# Editing a nanobody against a STAS domain-containing protein

Our target was a STAS domain-containing protein: MSEYTKNFQPFYFSLEPNGKIAVVRFKHPRLSEEDNIEQLGFELMHIVDQLGYNQIILSMKGVEWVTSSILGKLIHLHRHLQRINGELALCELAPGVVDVMETSRLHTYFCILPGVEESIAQFETEK

We started from this nanobody, numbered sequentially rather than by an antibody scheme: QVQLVESGGGLVQAGGSLRLSCAASRRSRHLYVMAWFRQAPGKEREFVAKINRVLNETTYGDSVKGRFTISRDNAEYLVYLQMDSLKPEDTAVYYCAASTRLRASNSPEDYDYWGQGTQVTVSS

A model of the two together, with the target as the first chain:
């Protein structure tokens, strides 16, 4: 665990370094507009801007529901990573979140994989 | 441009086994469902099996359930169809297909990419 990750204690997720890859695990079953959406966005961007990661895996395990405002923060993170030639993967999506991704047409925008181990393998094959 | 290439077809006696492989020529992170279809002369294309790599689910057509097994290589976008207890009625051209939908149905119209097919002939 890097010294940077030990000093960063986000509210919405835990951060697990895996070499050059940051694995993000959300702590709450709902990511909704009742949450501090701006704090979530700030916490996600901190991984890139302050901790210097450009390969991020978002494990959605246990997350049962997301709103459009939360999806907007994920889109923002993805665009930022693209600008710096980084990568974002989402994994372990519950069926309801899968439905939202497809309805919003974000399934062709995001890289969606079954699990953290497969996502790590995907990032390591040619990077 | 994604291209799917099937291999492993051939002639086999009834009761025998074959293993088909399907490889994508270019990796795409959005190939969420891969499937096998087959078409015998004079018949409509029939769903055989599919594997959803996001949900880790497999589905089989009724005529092959219990005899065929679909599987994949985790990092290679390789999909296999193990065909056991083959019957003459399994004779067909077998097609690999892939979909960018997170939930593709058993209908061919849900699939965006298709291979050229491989012939499987099961003799009596």
């Amino acid at each position: 665990m890097s010294e940077y990750t030990k000093n960063f204690q986000p509210f919405y997720f835990s951060l697990e370094p895996n070499g050059k890859i940051a694995v993000v695990r959300f702590k709450h079953p709902r990511l909704s507009e009742e949450d501090n959406i701006e704090q979530l966005g700030f916490e996600l961007m901190h991984i890139v801007d302050q901790l210097g990661y450009n390969q991020i895996i978002l494990s959605m395990k246990g997350v049962e529901w997301v709103t459009s405002s939360i999806l907007g923060k994920l889109i923002h993170l993805h665009r930022h990573l693209q600008r710096i030639n980084g990568e974002l993967a989402l994994c372990e999506l519950a069926p309801g979140v899968v439905d939202v991704m497809e309805t919003s047409r974000l399934h062709t925008y995001f890289c969606i994989l079954p699990g953290v181990e497969e996502s790590i393998a995907q990032f390591e094959t040619e990077k | 441009q994604v291209q799917l290439v099937e291999s492993g077809g051939g002639l086999v006696q009834a009761g025998g086994s074959l293993r088909l492989s399907c490889a994508a020529s270019r990796r795409s992170r959005h190939l969420y469902v891969m499937a096998w279809f087959r078409q015998a002369p004079g018949k409509e294309r029939e769903f055989v099996a599919k594997i959803n790599r996001v949900l880790n689910e497999t589905t089989y057509g009724d005529s092959v359930k219990g005899r065929f097994t679909i599987s994949r290589d985790n990092a290679e976008y390789l999909v296999y169809l193990q065909m056991d207890s083959l019957k003459p009625e399994d004779t067909a051209v077998y097609y690999c297909a892939a979909s960018t939908r997170l939930r593709a149905s058993n209908s061919p119209e849900d699939y965006d990419y298709w291979g050229q097919g491989t012939q499987v002939t099961v003799s009596s």

Everything said here about structures and binding comes from computed predictions, not from measurements.

## 1. Arg29Leu and Arg53Ile

We began with Arg29Leu in CDR1 and Arg53Ile in CDR2, which gave a better predicted binder. Arg29 had formed a salt bridge with target Glu87 and rested against target Cys111 and Gln122, whereas Leu29 found no lasting partner. Position 53 only grazed the target before and after, and binder Leu102 lost contact with target Ile112. The contacts therefore didn't explain the gain. This candidate became our baseline, the design on which further edits were made.

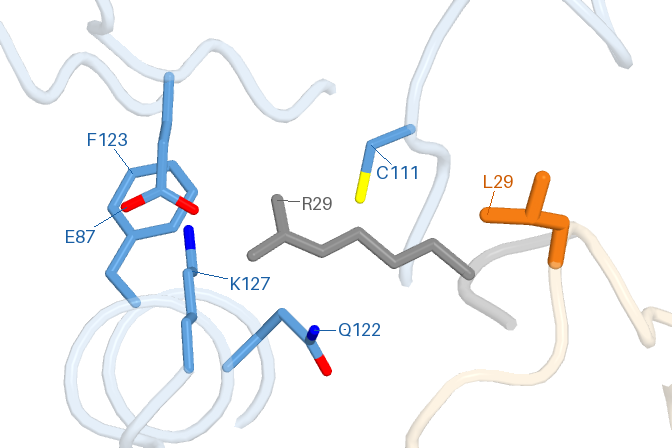
Arg29Leu near target Glu87, Cys111 and Gln122, with the old side chain gray, the new one orange and target residues blue. Only one of the repeated predictions is pictured each time, with dashes for its possible hydrogen bonds; a bond that most other predictions lack is treated as absent in the text.

## 2. Tyr32Trp and Arg103Gln

Next came Tyr32Trp in CDR1 and Arg103Gln in CDR3, together predicted to be severely damaging. Tyr32 had lain against target His107 and Ile112 and hydrogen-bonded to the His107 backbone, while Arg103 had paired with target Asp99. The candidate could not be placed reliably on the target. Perhaps tryptophan was too bulky, or the lost charge mattered. We kept neither edit.

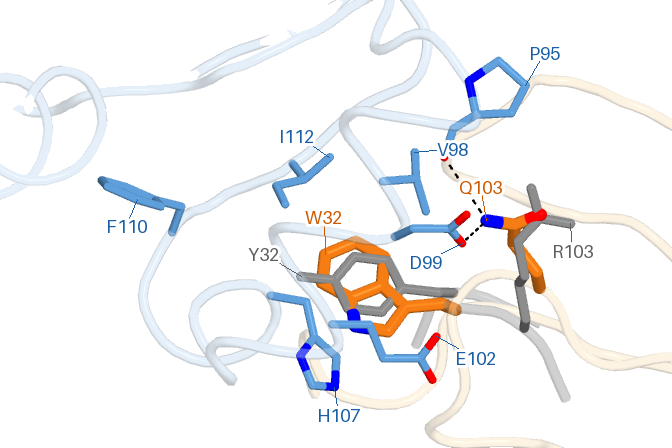
Tyr32Trp and Arg103Gln, with target Asp99, His107 and Ile112.

## 3. His30Met and Thr100Ser

His30Met in CDR1, with Thr100Ser in CDR3, made a far poorer predicted binder. In the baseline, His30 had hydrogen-bonded to the target backbone at Thr108 and Phe110, while Thr100 merely brushed target His107. No dependable binding geometry emerged after the edits. Methionine cannot reproduce histidine's hydrogen bonds, which makes it the likelier culprit, although it was never tried alone.

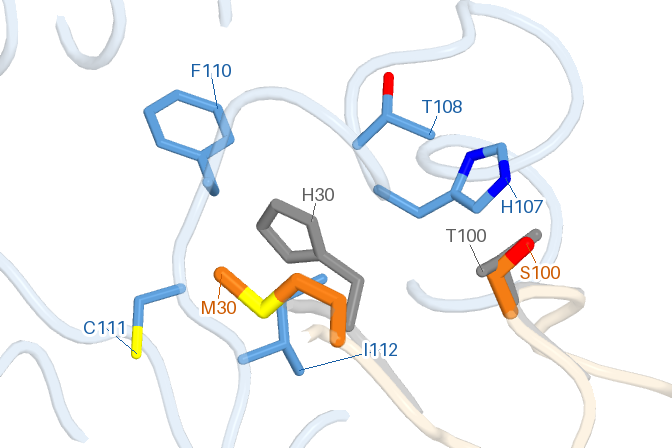
His30Met and Thr100Ser beside target His107, Thr108 and Phe110.

## 4. Tyr32Gly and Leu55Ile

Pairing Tyr32Gly with Leu55Ile in CDR2 was predicted to destabilize the complex greatly. Glycine removed the ring that had covered target His107 and Ile112, and isoleucine moved the branch point of a side chain that had fitted against target Pro95 and Val98. The binder's position became uncertain. Losing the ring was the more drastic change, but either edit could have contributed.

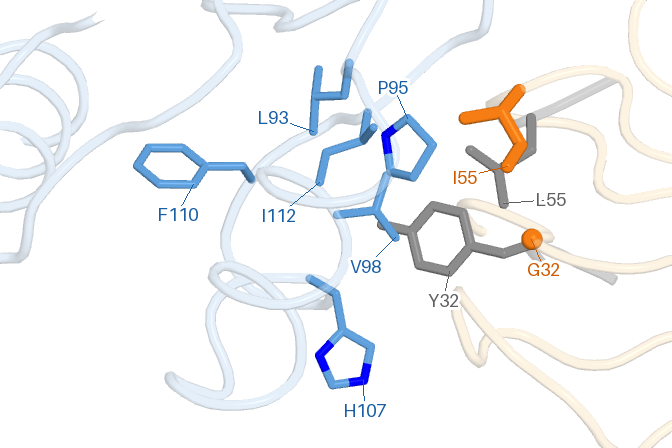
Tyr32Gly and Leu55Ile, with target Pro95, Val98, His107 and Ile112.

## 5. His30Asp and Leu102His

The candidate carrying His30Asp and Leu102His was a poorer predicted binder. Consider what Leu102 had been doing in CDR3: it sat among target Val98, Glu102 and His107, with its backbone hydrogen-bonded to that glutamate. Histidine brought polarity to this spot, while aspartate at binder position 30 could not donate hydrogen bonds as His30 could. Both are plausible causes, but there was no trustworthy arrangement to inspect. The baseline stood.

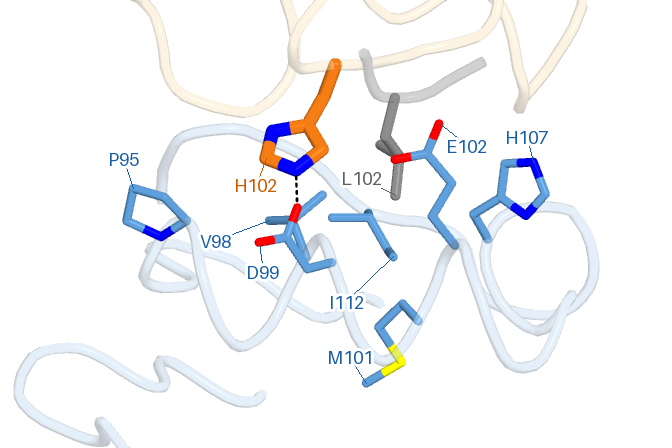
Leu102His among target Val98, Glu102 and His107.

## 6. Arg103Leu

On its own, Arg103Leu was predicted to be damaging. The salt bridge to target Asp99 gave way to packing against target Val98 and Asp99, plus a hydrogen bond from the binder's backbone to target Glu102. Binder Asn74 also stopped leaning on target Glu118. Notice that the new contacts apparently did not repay the loss of a charge pair. The arginine stayed.

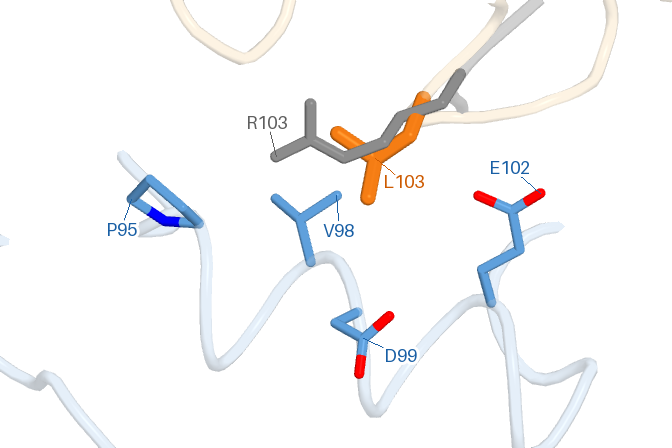
Arg103Leu facing target Val98, Asp99 and Glu102.

## 7. Leu102Val

Another single edit, Leu102Val, was predicted to stabilize the complex. Valine kept leucine's contacts with target Val98, Glu102 and His107, including the backbone hydrogen bond. The differences lay elsewhere: binder His30 gained a hydrogen bond to the target's His107 backbone, and target Glu118 exchanged its contacts with binder Asn74 for a salt bridge with framework Arg72. The shorter side chain may have let the nanobody settle differently. This became the baseline.

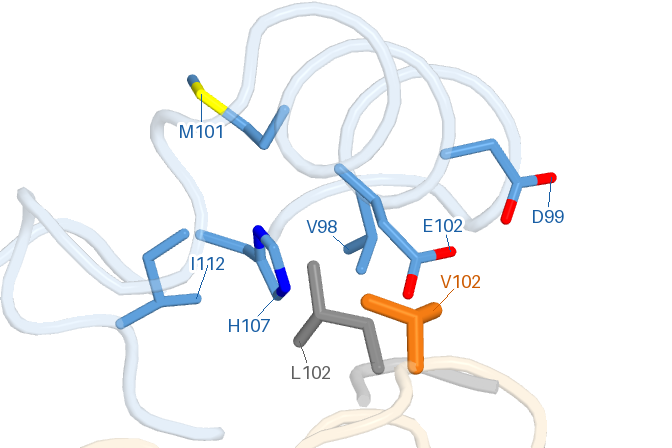
Leu102Val against target Val98, Glu102 and His107.

## 8. Val54Ile, Val102Leu and Pro108Glu

Taken together, Val54Ile, Val102Leu and Pro108Glu were predicted to be advantageous. In CDR2, Val54 had touched target Ile112, and the larger isoleucine reached Leu113 and Pro114 as well. The restored Leu102 added target Met101 to its neighbours. Binder position 108 made no steady contact in either form, and Arg72 lost its salt bridge.

So was leucine preferable at 102 after all? We cannot say, because broader hydrophobic packing at 54 might have covered a cost there. All three edits entered the baseline.

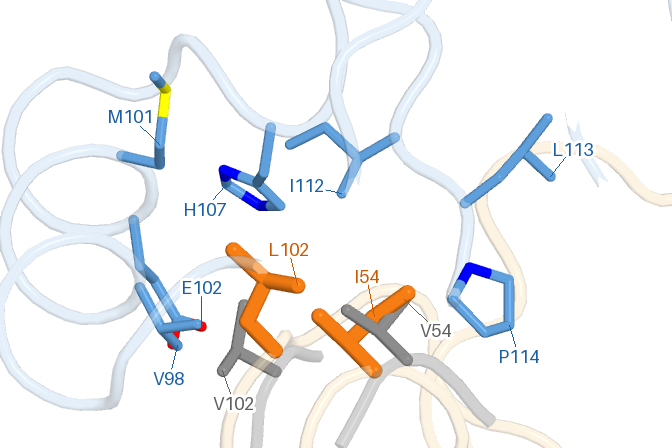
Val102Leu and Val54Ile, with target Met101, His107, Ile112, Leu113 and Pro114.

## 9. Tyr32Gln, Leu55Met and Leu102Gln

With Tyr32Gln, Leu55Met and Leu102Gln, we got a much poorer predicted binder. The original residues had together covered target Pro95, Val98, Met101, His107 and Ile112, and their replacements yielded no convincing fit. Flexible, polar glutamines probably suited this largely nonpolar surface badly, though methionine's share could not be separated out.

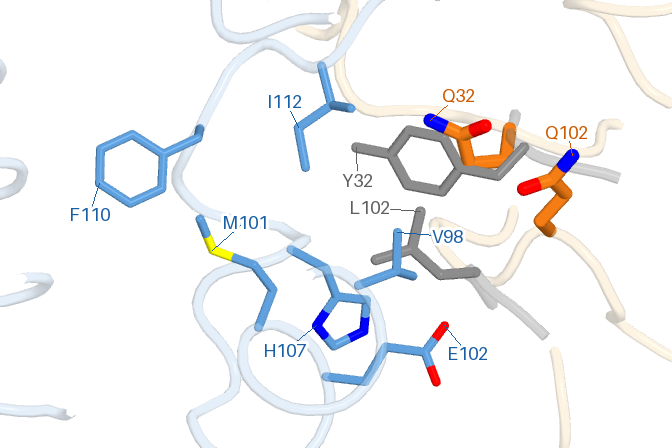
Leu102Gln and Tyr32Gln near target Val98, Met101, His107 and Ile112.

## 10. Tyr32His and Leu55Asp

Tyr32His and Leu55Asp were predicted to destabilize the complex severely. Histidine retained a ring but lacked the reach of tyrosine, which had bonded to the target's His107 backbone. Aspartate put a charge where leucine had met target Pro95 and Val98, and burying an unpaired charge is costly. Either might explain why this candidate had no well-defined placement, and both edits were dropped.

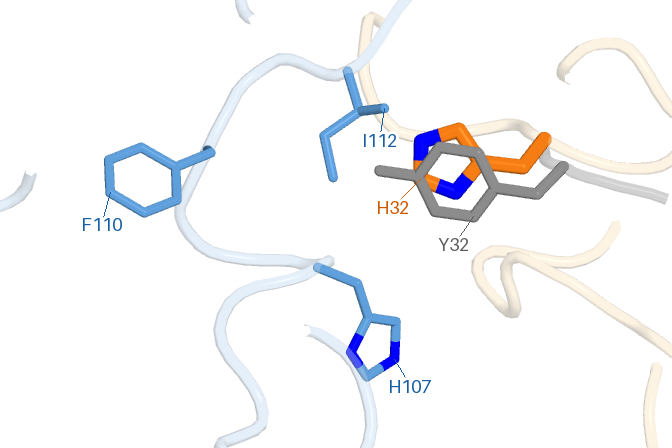
Tyr32His beside target His107, Phe110 and Ile112.

## 11. Leu29Arg, Arg103Leu and Glu108Pro

This candidate combined two reversions, Leu29Arg and Glu108Pro, with Arg103Leu, and was a poorer predicted binder. By now, the baseline's Leu29 had settled against target Cys111 and Gln122. Arginine kept the Cys111 contact and formed salt bridges with target Glu87 and Glu126, while binder position 108 remained unengaged. Leu103 again traded the salt bridge with target Asp99 for packing. Since that edit had hurt alone, it was the natural suspect, and the baseline was unchanged.

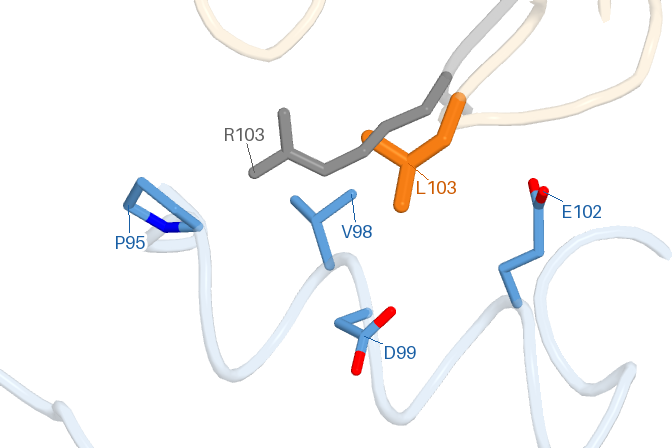
Arg103Leu with target Pro95, Val98, Asp99 and Glu102.

## 12. Leu29Phe and Ile53Gln

Leu29Phe alongside Ile53Gln was predicted to be highly damaging. Phenylalanine still touched target Cys111 but exchanged Gln122 for Leu113, and Gln53, like the isoleucine before it, only skimmed target Pro114. Such modest shifts did not account for so large a setback. Neither edit went forward.

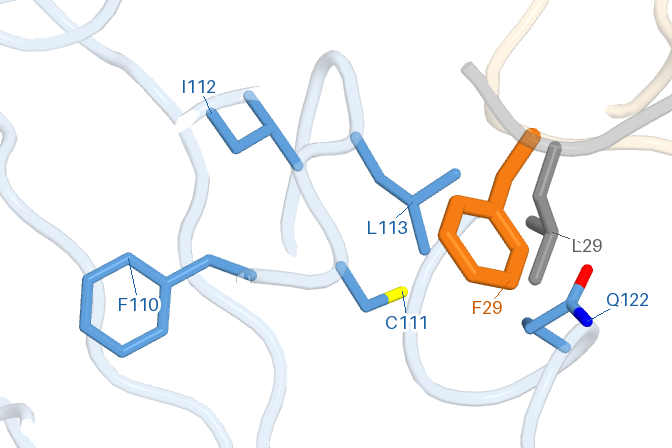
Leu29Phe near target Cys111, Leu113 and Gln122.

## 13. Glu109Asp

Glu109Asp in CDR3 was predicted to be tolerated, leaving the candidate about level with the baseline. Neither acidic side chain held on to the target, so shortening it presumably mattered little. Framework Tyr77 gained a hydrogen bond to target Gln122 without evident benefit, and we stayed with glutamate.

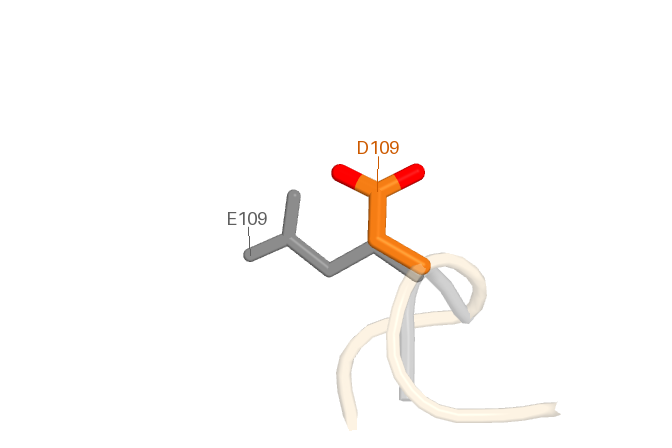
Glu109Asp, with no target residue close enough to be drawn.

## 14. Leu102Arg

Leu102Arg alone produced a far poorer predicted binder. Leucine had nestled among target Val98, Met101, Glu102 and His107, whereas the arginine candidate had no reliable binding orientation. You might have expected the target's glutamate to welcome a positive charge. The result suggested instead that this site favored a compact, nonpolar side chain, in keeping with the valine, histidine and glutamine candidates. Leucine remained.

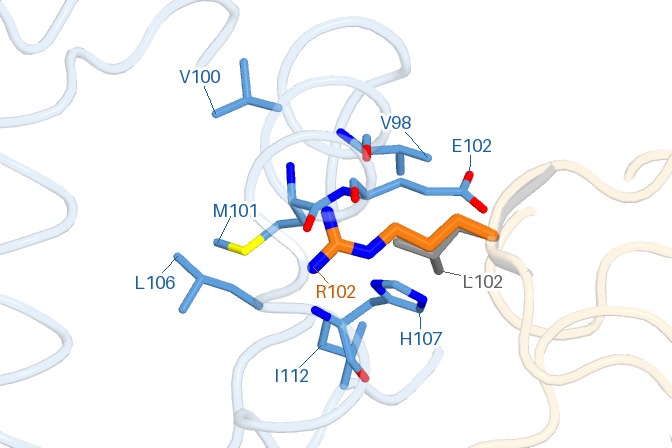
Leu102Arg laid onto the earlier design's pose, among target Val98, Met101, Glu102 and His107.

## 15. Asn56Gln and Arg101Ser

Asn56Gln in CDR2 and Arg101Ser in CDR3 were jointly predicted to stabilize the complex. Arg101 had made only glancing contact with target Glu102, but the small serine hydrogen-bonded to it. Gln56 just reached target Pro114, where asparagine had made no steady contact. Elsewhere, binder Arg27 came to rest on target Thr125, and Leu102 lost touch with target Met101. The new hydrogen bond is an appealing explanation, though neither edit was isolated. Both were kept.

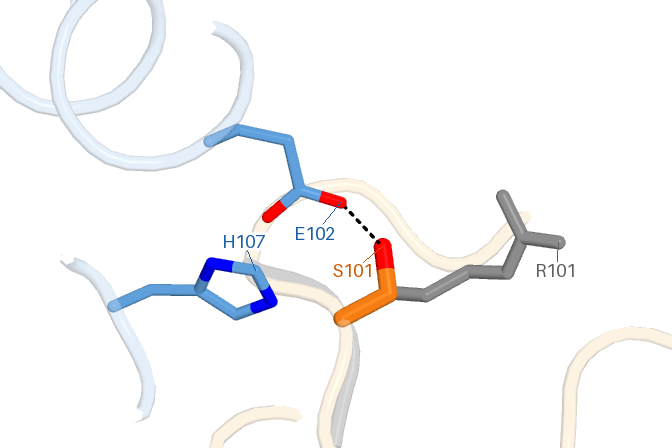
Arg101Ser beside target Glu102 and His107.

## What this target wants from a binder

That candidate was the best overall, and a far better predicted binder than the start. It carried Arg29Leu, Arg53Ile, Val54Ile, Asn56Gln, Arg101Ser and Pro108Glu, and its interface was modelled with confidence.

Here is its sequence: QVQLVESGGGLVQAGGSLRLSCAASRRSLHLYVMAWFRQAPGKEREFVAKINIILQETTYGDSVKGRFTISRDNAEYLVYLQMDSLKPEDTAVYYCAASTSLRASNSEEDYDYWGQGTQVTVSS

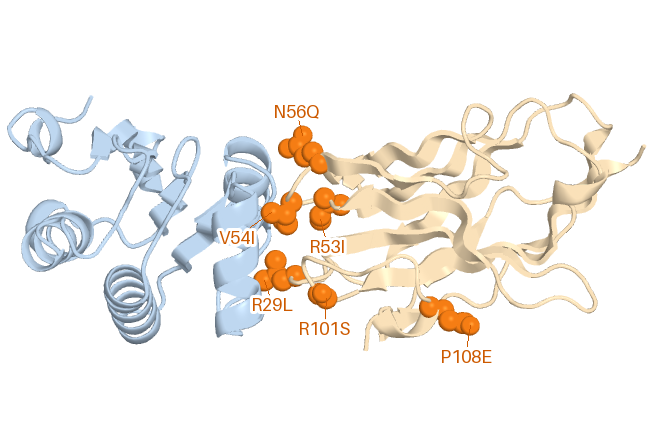
The whole final complex, with the target pale blue, the binder pale orange and side chains that differ from the start as orange spheres.

So what should you take away? The predictions favored nonpolar packing over target Pro95, Val98, His107 and Ile112 to Pro114, supported by well-placed polar bonds. The clearest evidence, from single edits, was for valine or leucine at binder position 102, and for arginine at 103, opposite target Asp99.

Less directly, they favored binder His30 and Tyr32 for bonding to the target's backbone, aliphatic Leu29, Ile54 and Leu55 for packing, and Ser101 for bonding to target Glu102. Binder Arg27, Arg72 and Tyr77 added polar links to the target helix bearing Glu118, Gln122 and Thr125, but were never varied.

The predictions argued against arginine at binder position 102, and against trading the salt bridge at 103 for packing. With the caution that combined edits deserve, they also discouraged other polar residues at 102, pairing Phe29 with Gln53, and replacing His30, Tyr32 or Leu55.